# Side-chain changes in a minibinder against a Barnesiella T9SS sorting domain protein

The target is a T9SS type A sorting domain-containing protein from an unclassified Barnesiella, possibly a single domain of it. Its site consists of largely nonpolar strands and their adjoining loops, with several charged side chains among them.

Target sequence: MTTPIAELEVYGKDGTAIDEITVSRVLVAPNPVNQGQKMAVAADQAESIEIYSMQGALVKAERAEETITFVSTDDLTPGIYFMVVKGADYTETVKVIVK

The starting design is a helical minibinder of 92 residues: SEEEEEIFSYGREYVIYYVISVLKELLASRVKNKRKLEMLLEILKIAINLLKAIIERLSEEGEEEEEEEELEALLALLEQASRRIREILKQQ

Predicted complex (target, then binder):
């Protein structure tokens, strides 16, 4: 863990400081999500969104063409899933809980 | 009235575009400074209030269930972004 956000200090006016904060490329909400509700997935220049079960099976795949993609949970049983969001130069995985 | 519905529809599209633009700004720059995060937080407050007003009006005017669900998910997304930024700023 090289640059955790929680360890940053503010020195901008009085000295040398790390003035830069790294944030995730992907936001997913609501999470946990109630089955039957939609999730919003916001991602920078994403191309695909895939959802895998805990056993590694692909259970859902969506194309992402815009900053926001809405993903239905009607066909996902309650449980823990892993959402894999891919863009041209990145892949991020987000744990999603359907309840 | 039909004129009021058309005006509301146009306003809704502009709010959604604004929301998407705010999220693009948050996500596009992986590195932020404190002033940028403070500005984004203020912009998020405005976007959240506008989106809440749209959701309330849709709920009053009838059943657009799928659109309302999508807007509610989007609202949850903005609120999550706001919380994350506040946590980051609290530790600055």

All structures and binding effects described here are computed, and none is measured experimentally. Changes always refer to binder residues. Each design is made from and compared with the parent, the best design so far, which stays the same unless a replacement is stated.

## p.Lys24Arg/p.Glu70Asp/p.Gln92Leu

In the starting binder, Lys24 rests against target Thr67 and Gln92 against target Ile21, while Glu70 contacts target Phe70 and forms a salt bridge with target Lys38. What is modeled here is p.Lys24Arg/p.Glu70Asp/p.Gln92Leu, and it appears to leave binding essentially unaffected. Arg24 hydrogen-bonds to Thr67, Asp70 keeps the salt bridge and the Phe70 contact, and Leu92 still meets Ile21. Conserved charges and partners probably explain the tolerance.

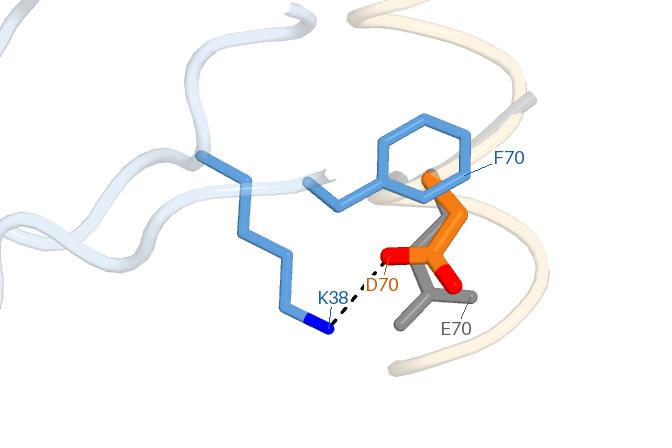
The p.Glu70Asp change beside target Lys38 and Phe70, with the old side chain gray, the new one orange and target residues blue. The close-ups each come from a single predicted structure, whose polar contacts are dashed; the text goes by what most predictions agree on, which may be fewer bonds.

## p.Gln80Leu

Gln80, in binder helix 3, hydrogen-bonds to the backbone of target Val28 and touches target Ala29. Following p.Gln80Leu, the target is predicted to be bound better than by the parent. Leucine gives up the hydrogen bond but lies against target Leu27 and Ala29, and binder Glu66 now packs against target Lys38. Covering this nonpolar strand surface seems to outweigh the lost bond here. This design becomes the parent.

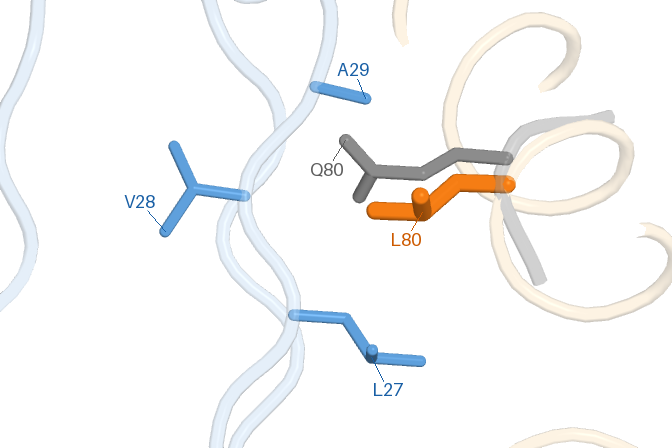
The p.Gln80Leu change beside target Leu27, Val28 and Ala29.

## p.Val19Ala/p.Ser29Pro/p.Val31Pro

Binder Val19 in helix 1 and Ser29 in the following loop have no lasting target contact, and Val31 only grazes target Ile21. Under p.Val19Ala/p.Ser29Pro/p.Val31Pro, the interface is expected to become stronger. Pro29 meets target Arg25, while Ala19 and Pro31 lack steady partners. Binder Leu23 and Leu74 also gain contacts with target Ala42 and Phe70, respectively. The prolines may stiffen the loop in a favorable shape, although no change can be credited alone. All three are carried forward.

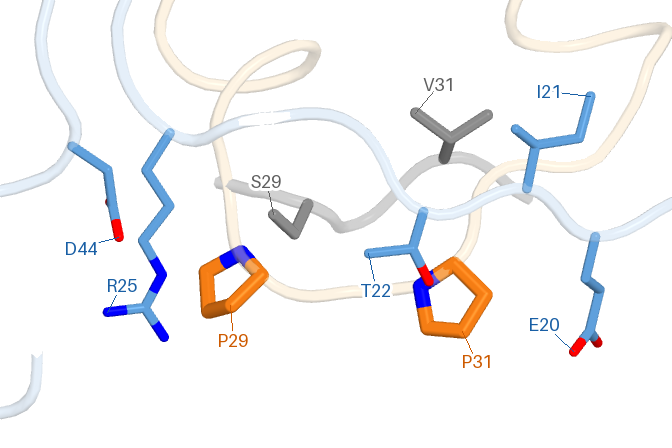
The p.Ser29Pro and p.Val31Pro changes near target Glu20, Ile21 and Arg25, with the old binder laid onto the new pose.

## p.Ile20Met/p.Lys34Asp/p.Leu80Gln

Binder Ile20 contacts target Ile68, Lys34 in helix 2 has no steady partner, and Leu80 covers target Leu27 and Ala29. With p.Ile20Met/p.Lys34Asp/p.Leu80Gln, the binder is predicted to hold the target about as firmly. Met20 keeps Ile68, Asp34 remains unengaged, and Gln80 makes only glancing contacts. Binder Leu77 now reaches target Ile68, and binder Arg84 hydrogen-bonds to target Ser24. These gains may offset the loss of leucine, which the parent retains.

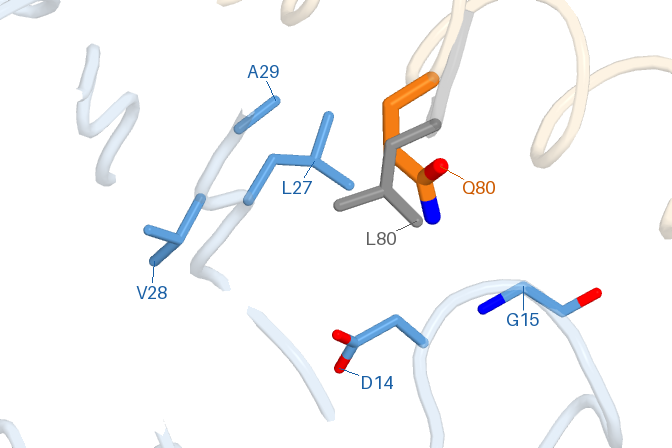
The p.Leu80Gln change near target Gly15, Leu27 and Ala29.

## p.Ala73Leu

Ala73, in binder helix 3, sits against target Lys38, Met39, Ala40 and Phe70. Modeling suggests that, upon p.Ala73Leu, the binder roughly retains its affinity. Of those partners, leucine keeps Lys38 and Phe70. Binder Ile20 and Leu77 gain contacts, but binder Leu23 loses target Ala42 and Ile68, so the extra bulk seems to redistribute packing without improving it.

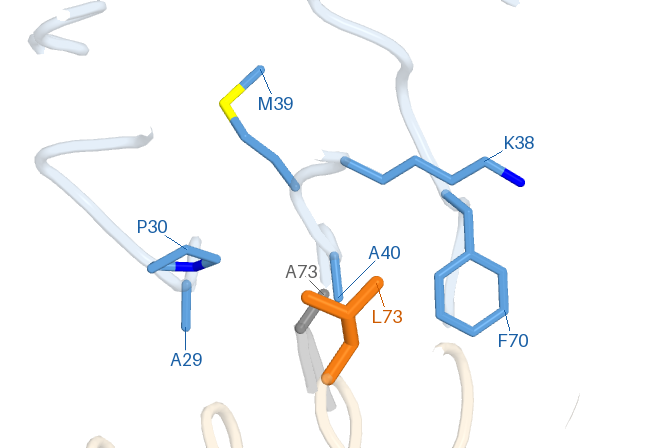
The p.Ala73Leu change beside target Lys38, Met39, Ala40 and Phe70.

## p.Lys24Thr/p.Leu77Met/p.Ile88Phe

Binder Leu77, in helix 3, lies across target Leu27, Val28, Ala29, Ala40 and Ala42, while binder Lys24 and Ile88 touch target Thr67 and Ile21, respectively. Engineered into the parent, p.Lys24Thr/p.Leu77Met/p.Ile88Phe broadly preserves predicted binding. Met77 covers the same patch plus target Val41, Thr24 hydrogen-bonds to Thr67, and Phe88 shifts to target Val23. Flexible, nonpolar methionine appears to be an adequate substitute in this combination.

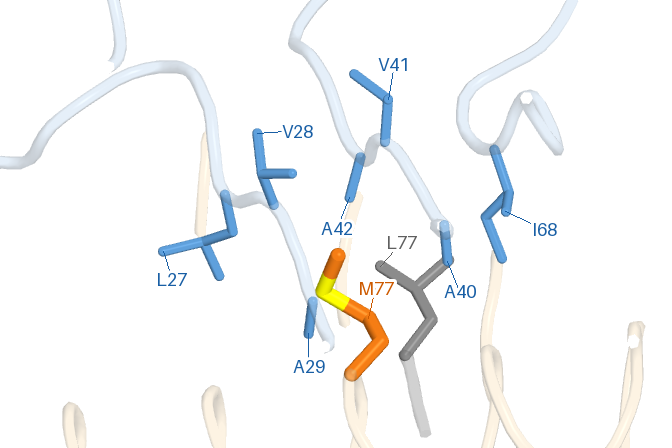
The p.Leu77Met change over target Leu27, Ala29, Ala40, Val41 and Ala42.

## p.Leu27Ala/p.Pro31His/p.Glu69Tyr

The binder's Leu27, in helix 1, nestles among target Arg25, Leu27, Ala42 and Ala43. Binder Pro31 is unengaged, and Glu69 brushes target Gly36 and Lys38. The modeled combination is p.Leu27Ala/p.Pro31His/p.Glu69Tyr, and it appears to impair binding severely. Ala27 reaches only Ala43, His31 finds no partner, and Tyr69 leans on Lys38. Lost hydrophobic packing at binder position 27 is the likeliest cause, although this design does not isolate it.

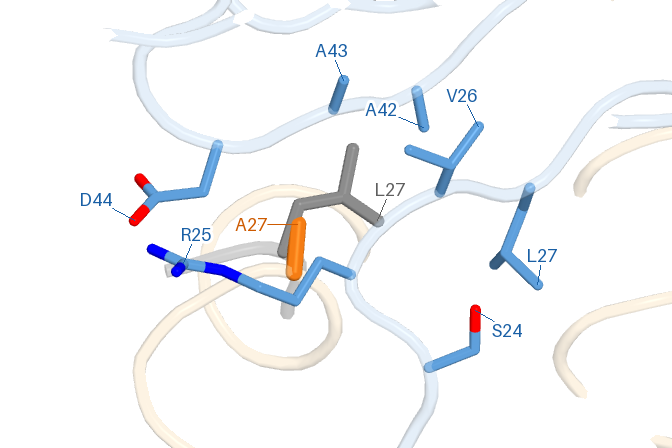
The p.Leu27Ala change beside target Arg25, Leu27, Ala42 and Ala43.

## p.Ile20Gly

Ile20, in binder helix 1, rests on target Ile68. Following p.Ile20Gly, the target is expected to be bound about as well as by the parent. Glycine scarcely reaches target Thr67 and Ile68, and binder Lys24 loses its contact with Thr67. Since the whole side chain can be removed, its packing probably contributes little.

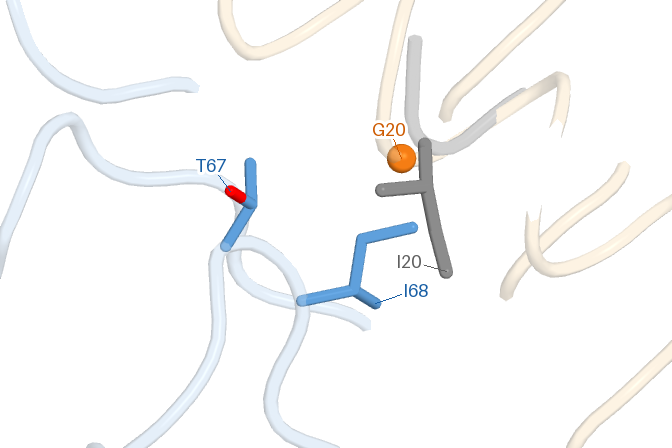
The p.Ile20Gly change beside target Thr67 and Ile68.

## p.Lys32Leu

Binder Lys32, a loop residue, has no persistent target contact in the parent. Under p.Lys32Leu, the computed interface becomes neither clearly stronger nor weaker. Leucine just skims target Ile21, presumably burying too little nonpolar surface to matter.

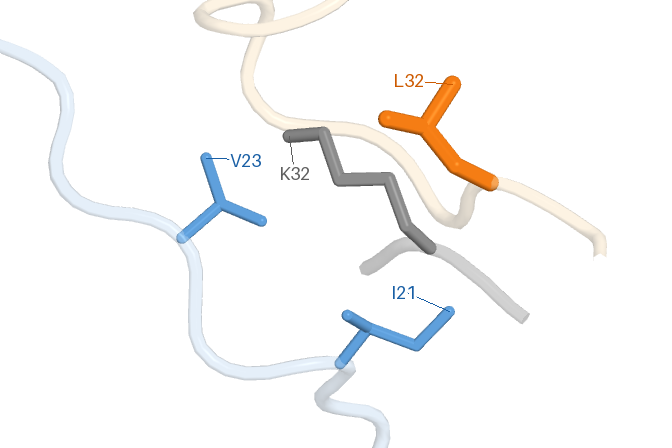
The p.Lys32Leu change near target Ile21 and Val23.

## p.Ala76Gly

Ala76, in binder helix 3, fits against target Ala29 and Pro30. With p.Ala76Gly, the binder is predicted to hold the target less firmly. Glycine retains only a faint contact with Ala29. Binder Leu23, Ala73 and Leu74 also lose contacts, though binder Ile20 and Glu69 gain some. The missing methyl group probably costs both close packing and helix stability, since glycine makes a backbone more flexible.

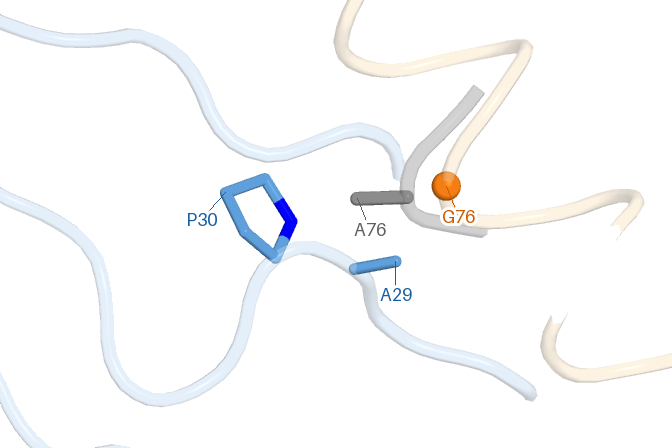
The p.Ala76Gly change beside target Ala29 and Pro30.

## p.Pro31Val/p.Lys32Leu/p.Ala73Met

Binder Pro31 and Lys32 lack steady partners, whereas Ala73 meets target Lys38, Met39, Ala40 and Phe70. Modeling suggests that, upon p.Pro31Val/p.Lys32Leu/p.Ala73Met, the binder loses affinity. The new loop residues only graze the target, and Met73 keeps alanine's partners, but binder Leu23 loses target Ala42 and Ile68. The same loss was tolerated with p.Ala73Leu, so contacts alone do not explain the result. Removing the proline may contribute.

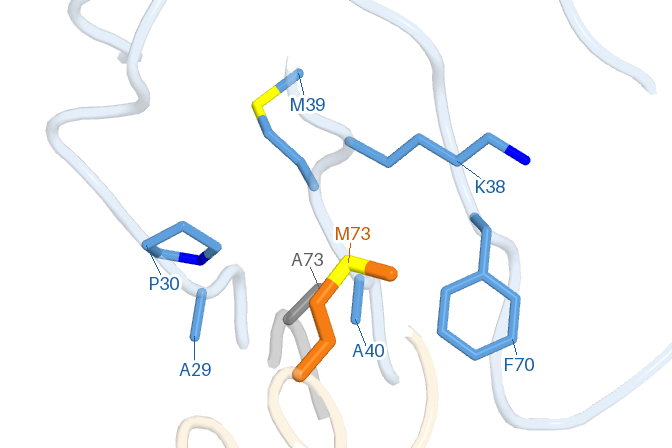
The p.Ala73Met change beside target Lys38, Met39, Ala40 and Phe70.

## p.Leu27Phe/p.Lys32Arg/p.Leu80Phe

Binder Leu27 contacts target Arg25, Leu27, Ala42 and Ala43, binder Leu80 covers target Leu27 and Ala29, and binder Lys32 is unengaged. Introduced into the parent, p.Leu27Phe/p.Lys32Arg/p.Leu80Phe is predicted to loosen binding. Phe27 trades target Leu27 for Asp44, Phe80 keeps its predecessor's partners, and Arg32 brushes target Val23. Binder Pro29 loses target Arg25, while binder Lys24 exchanges target Thr67 for a salt bridge with target Glu66. The rigid rings may fit less well than leucine, though the effects cannot be separated.

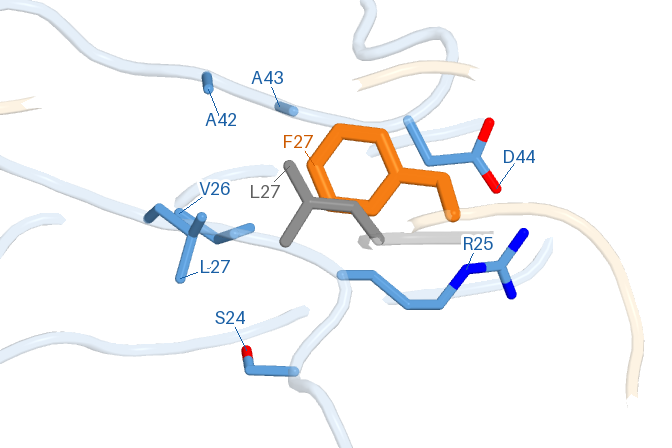
The p.Leu27Phe change beside target Arg25, Leu27, Ala42, Ala43 and Asp44.

## p.Glu69Lys/p.Glu70Asn/p.Ile88Glu

Along binder helix 3, Glu69 skims target Gly36 and Lys38, Glu70 pairs with that lysine and touches target Phe70, and Ile88 contacts target Ile21. What is modeled here is p.Glu69Lys/p.Glu70Asn/p.Ile88Glu, and it appears to enhance binding. Lys69 hydrogen-bonds to the Gly36 backbone, and Asn70 replaces the salt bridge with a hydrogen bond while keeping Phe70. Glu88 hardly reaches Ile21. The new bonds, and perhaps less repulsion within this glutamate-rich helix, could explain the joint gain. This design becomes the parent.

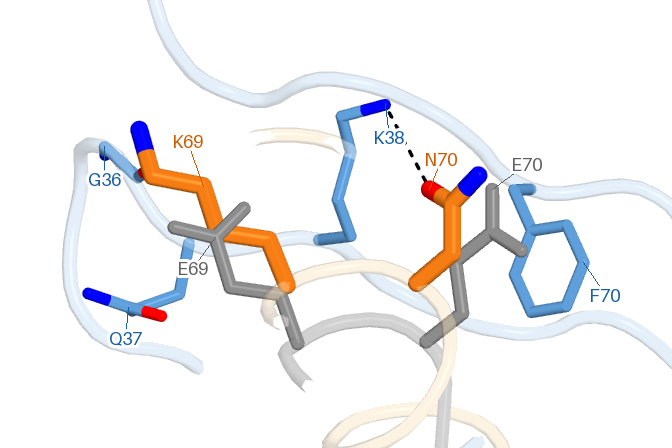
The p.Glu69Lys and p.Glu70Asn changes beside target Gly36, Gln37, Lys38 and Phe70.

## p.Lys69Glu/p.Leu78Ala/p.Gln92Ala

Binder Lys69 bonds to the backbone of target Gly36, while binder Leu78 and Gln92 make no lasting target contact. Following p.Lys69Glu/p.Leu78Ala/p.Gln92Ala, the target is predicted to be bound far worse than by the parent. Glu69, unable to donate a side-chain hydrogen bond, only grazes target Gly36 and Lys38, and neither alanine engages. The lost bond may matter, but earlier parents also carry Glu69, so weaker internal packing without Leu78 could share the responsibility.

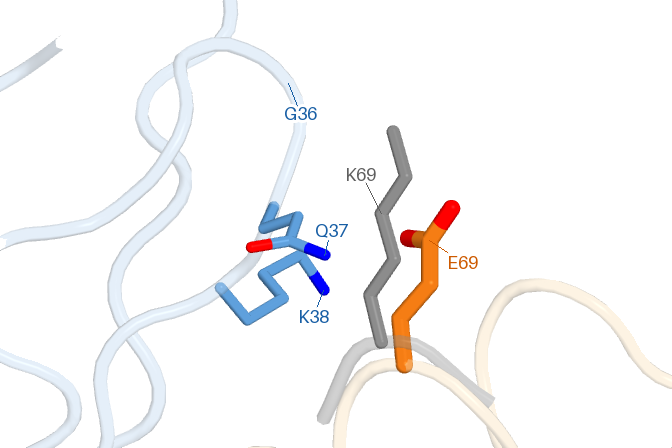
The p.Lys69Glu change beside target Gly36, Gln37 and Lys38.

## p.Glu66His/p.Ala73Val/p.Leu80Tyr

Binder Glu66 forms a salt bridge with target Lys38, Ala73 sits against target Lys38 to Ala40 and Phe70, and Leu80 covers target Leu27 and Ala29. Under p.Glu66His/p.Ala73Val/p.Leu80Tyr, the interface is expected to become much weaker. His66 loses the salt bridge, while Val73 and Tyr80 keep the existing partners. The binder's loop gains contacts with target Glu20 and Ile21, but its Ile20, Lys69 and Leu74 lose target Ile68, Gly36 and Phe70, respectively. Lost charge pairing and displacement by bulkier side chains are both plausible causes.

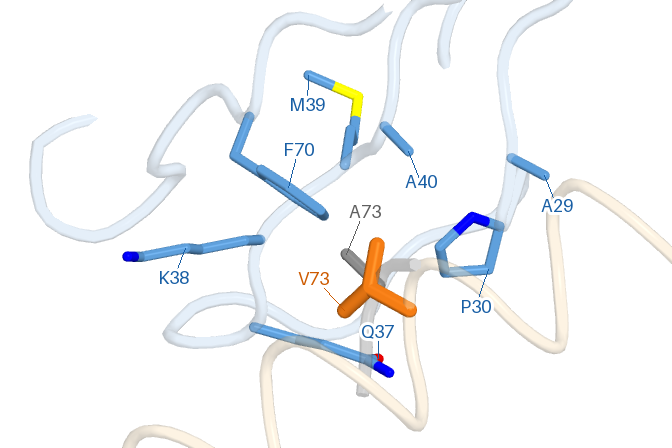
The p.Ala73Val change beside target Lys38, Met39, Ala40 and Phe70.

## p.Lys24His/p.Leu77Met/p.Glu88Asp

In this parent, Lys24 touches target Thr67 and forms a salt bridge with target Glu66. Binder Leu77 spans the nonpolar strand patch, and Glu88 brushes target Ile21. With p.Lys24His/p.Leu77Met/p.Glu88Asp, the modeled binder holds the target far less firmly. His24 merely grazes Thr67, Met77 again adds target Val41, and Asp88 has no partner. The lost salt bridge is a reasonable suspect, since the earlier tolerated replacements of Lys24 had no such bridge to lose. Methionine may also suit this parent less well.

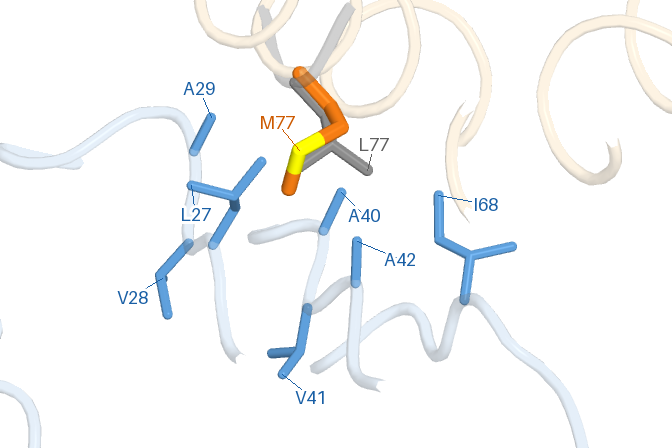
The p.Leu77Met change over target Leu27, Ala29, Ala40, Val41 and Ala42.

## p.Ile16Val

Ile16, in binder helix 1, has no steady contact with the target. Modeling suggests that, upon p.Ile16Val, the binder keeps about the same affinity. Valine is equally unengaged, and this small trim outside the interface probably disturbs little.

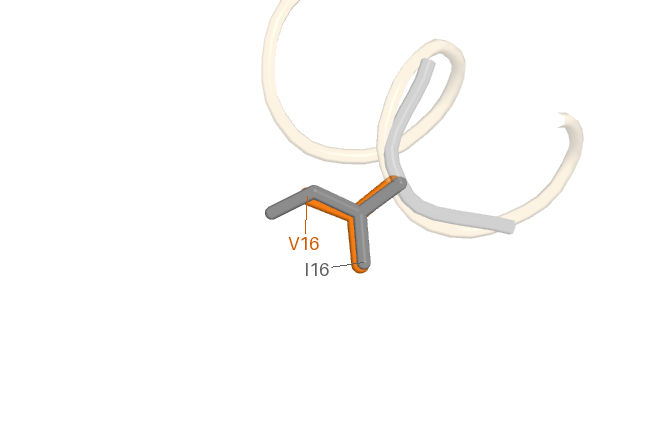
The p.Ile16Val change, with no target residue close enough to be drawn.

## p.Leu77Lys

Binder Leu77 lies across target Leu27, Val28, Ala29, Ala40 and Ala42. Engineered into the parent, p.Leu77Lys is predicted to loosen binding drastically. The binder can no longer be placed reliably on the target, so its new contacts are unknown. Lysine would presumably have to bury its charge among nonpolar residues that cannot compensate for the water it sheds.

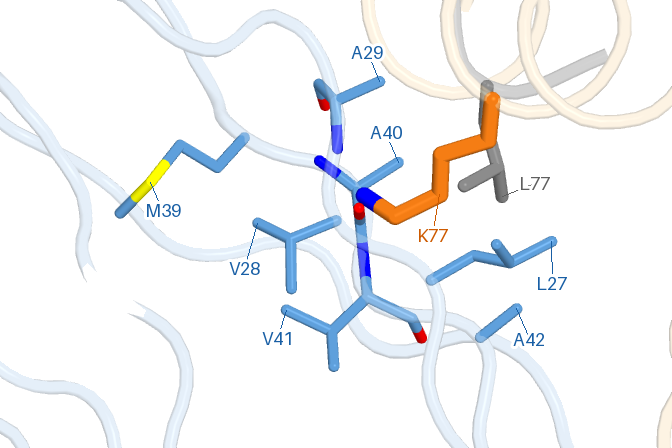
The p.Leu77Lys variant laid onto the parent's pose, near target Leu27, Val28, Ala29, Ala40 and Ala42.

## p.Lys52Glu

Lys52, in binder helix 2, makes no lasting target contact. The modeled change is p.Lys52Glu, and it appears to leave binding largely unaffected. Glutamate finds no target partner either, so the charge reversal is probably too remote to matter.

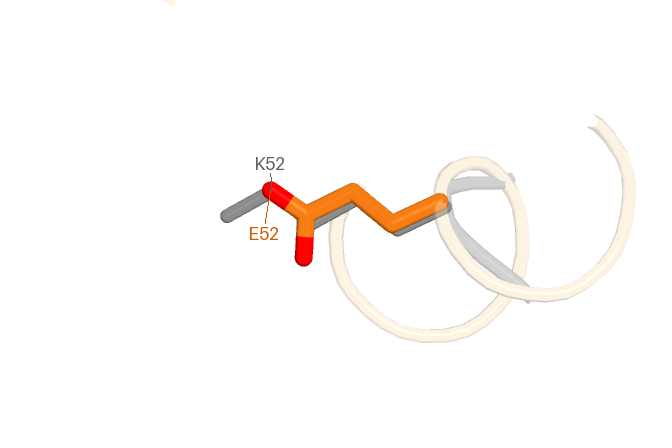
The p.Lys52Glu change, with no target residue near enough to be shown.

## The resulting design and what the predictions favor

The best design overall carries p.Val19Ala/p.Ser29Pro/p.Val31Pro/p.Glu69Lys/p.Glu70Asn/p.Gln80Leu/p.Ile88Glu. It is predicted to bind far better than the starting design, and its interface is modeled with confidence.

Final sequence: SEEEEEIFSYGREYVIYYAISVLKELLAPRPKNKRKLEMLLEILKIAINLLKAIIERLSEEGEEEEEEKNLEALLALLELASRRIREELKQQ

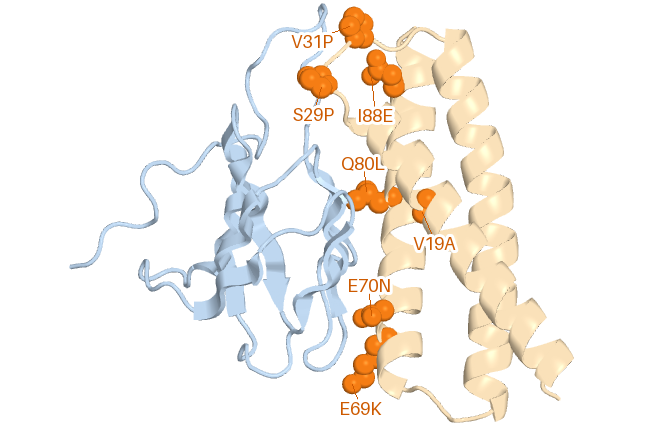
The whole final complex, with the target pale blue, the binder pale orange and side chains that differ from the start as orange spheres.

The predictions favor a binder that covers the target's nonpolar strands, around Leu27, Ala29, Ala40 and Ala42, with aliphatic side chains. Leucines at binder positions 27, 77 and 80 provide this cover, supported by Leu23 against target Ala42 and Ile68 and by Leu74 against target Phe70. Alanine suits the close approach of helix 3: position 76 benefits from its methyl group, and no design with a larger residue at 73 improves on its parent.

Around this core, the predictions favor polar side chains with specific partners: binder Lys24 with target Glu66, binder Glu66 and Asn70 with target Lys38, and binder Lys69 with the backbone of target Gly36. Prolines at binder positions 29 and 31 also accompany a predicted gain. These polar and loop preferences rest on combined changes and are therefore less certain. Binder positions 16, 20, 32 and 52 tolerate the single changes tried.

The models argue most directly against lysine at binder position 77 and glycine at 76. More tentatively, they discourage shrinking binder Leu27, placing aromatic rings at 27 or 80, and removing the polar partnerships at 24, 66 and 69.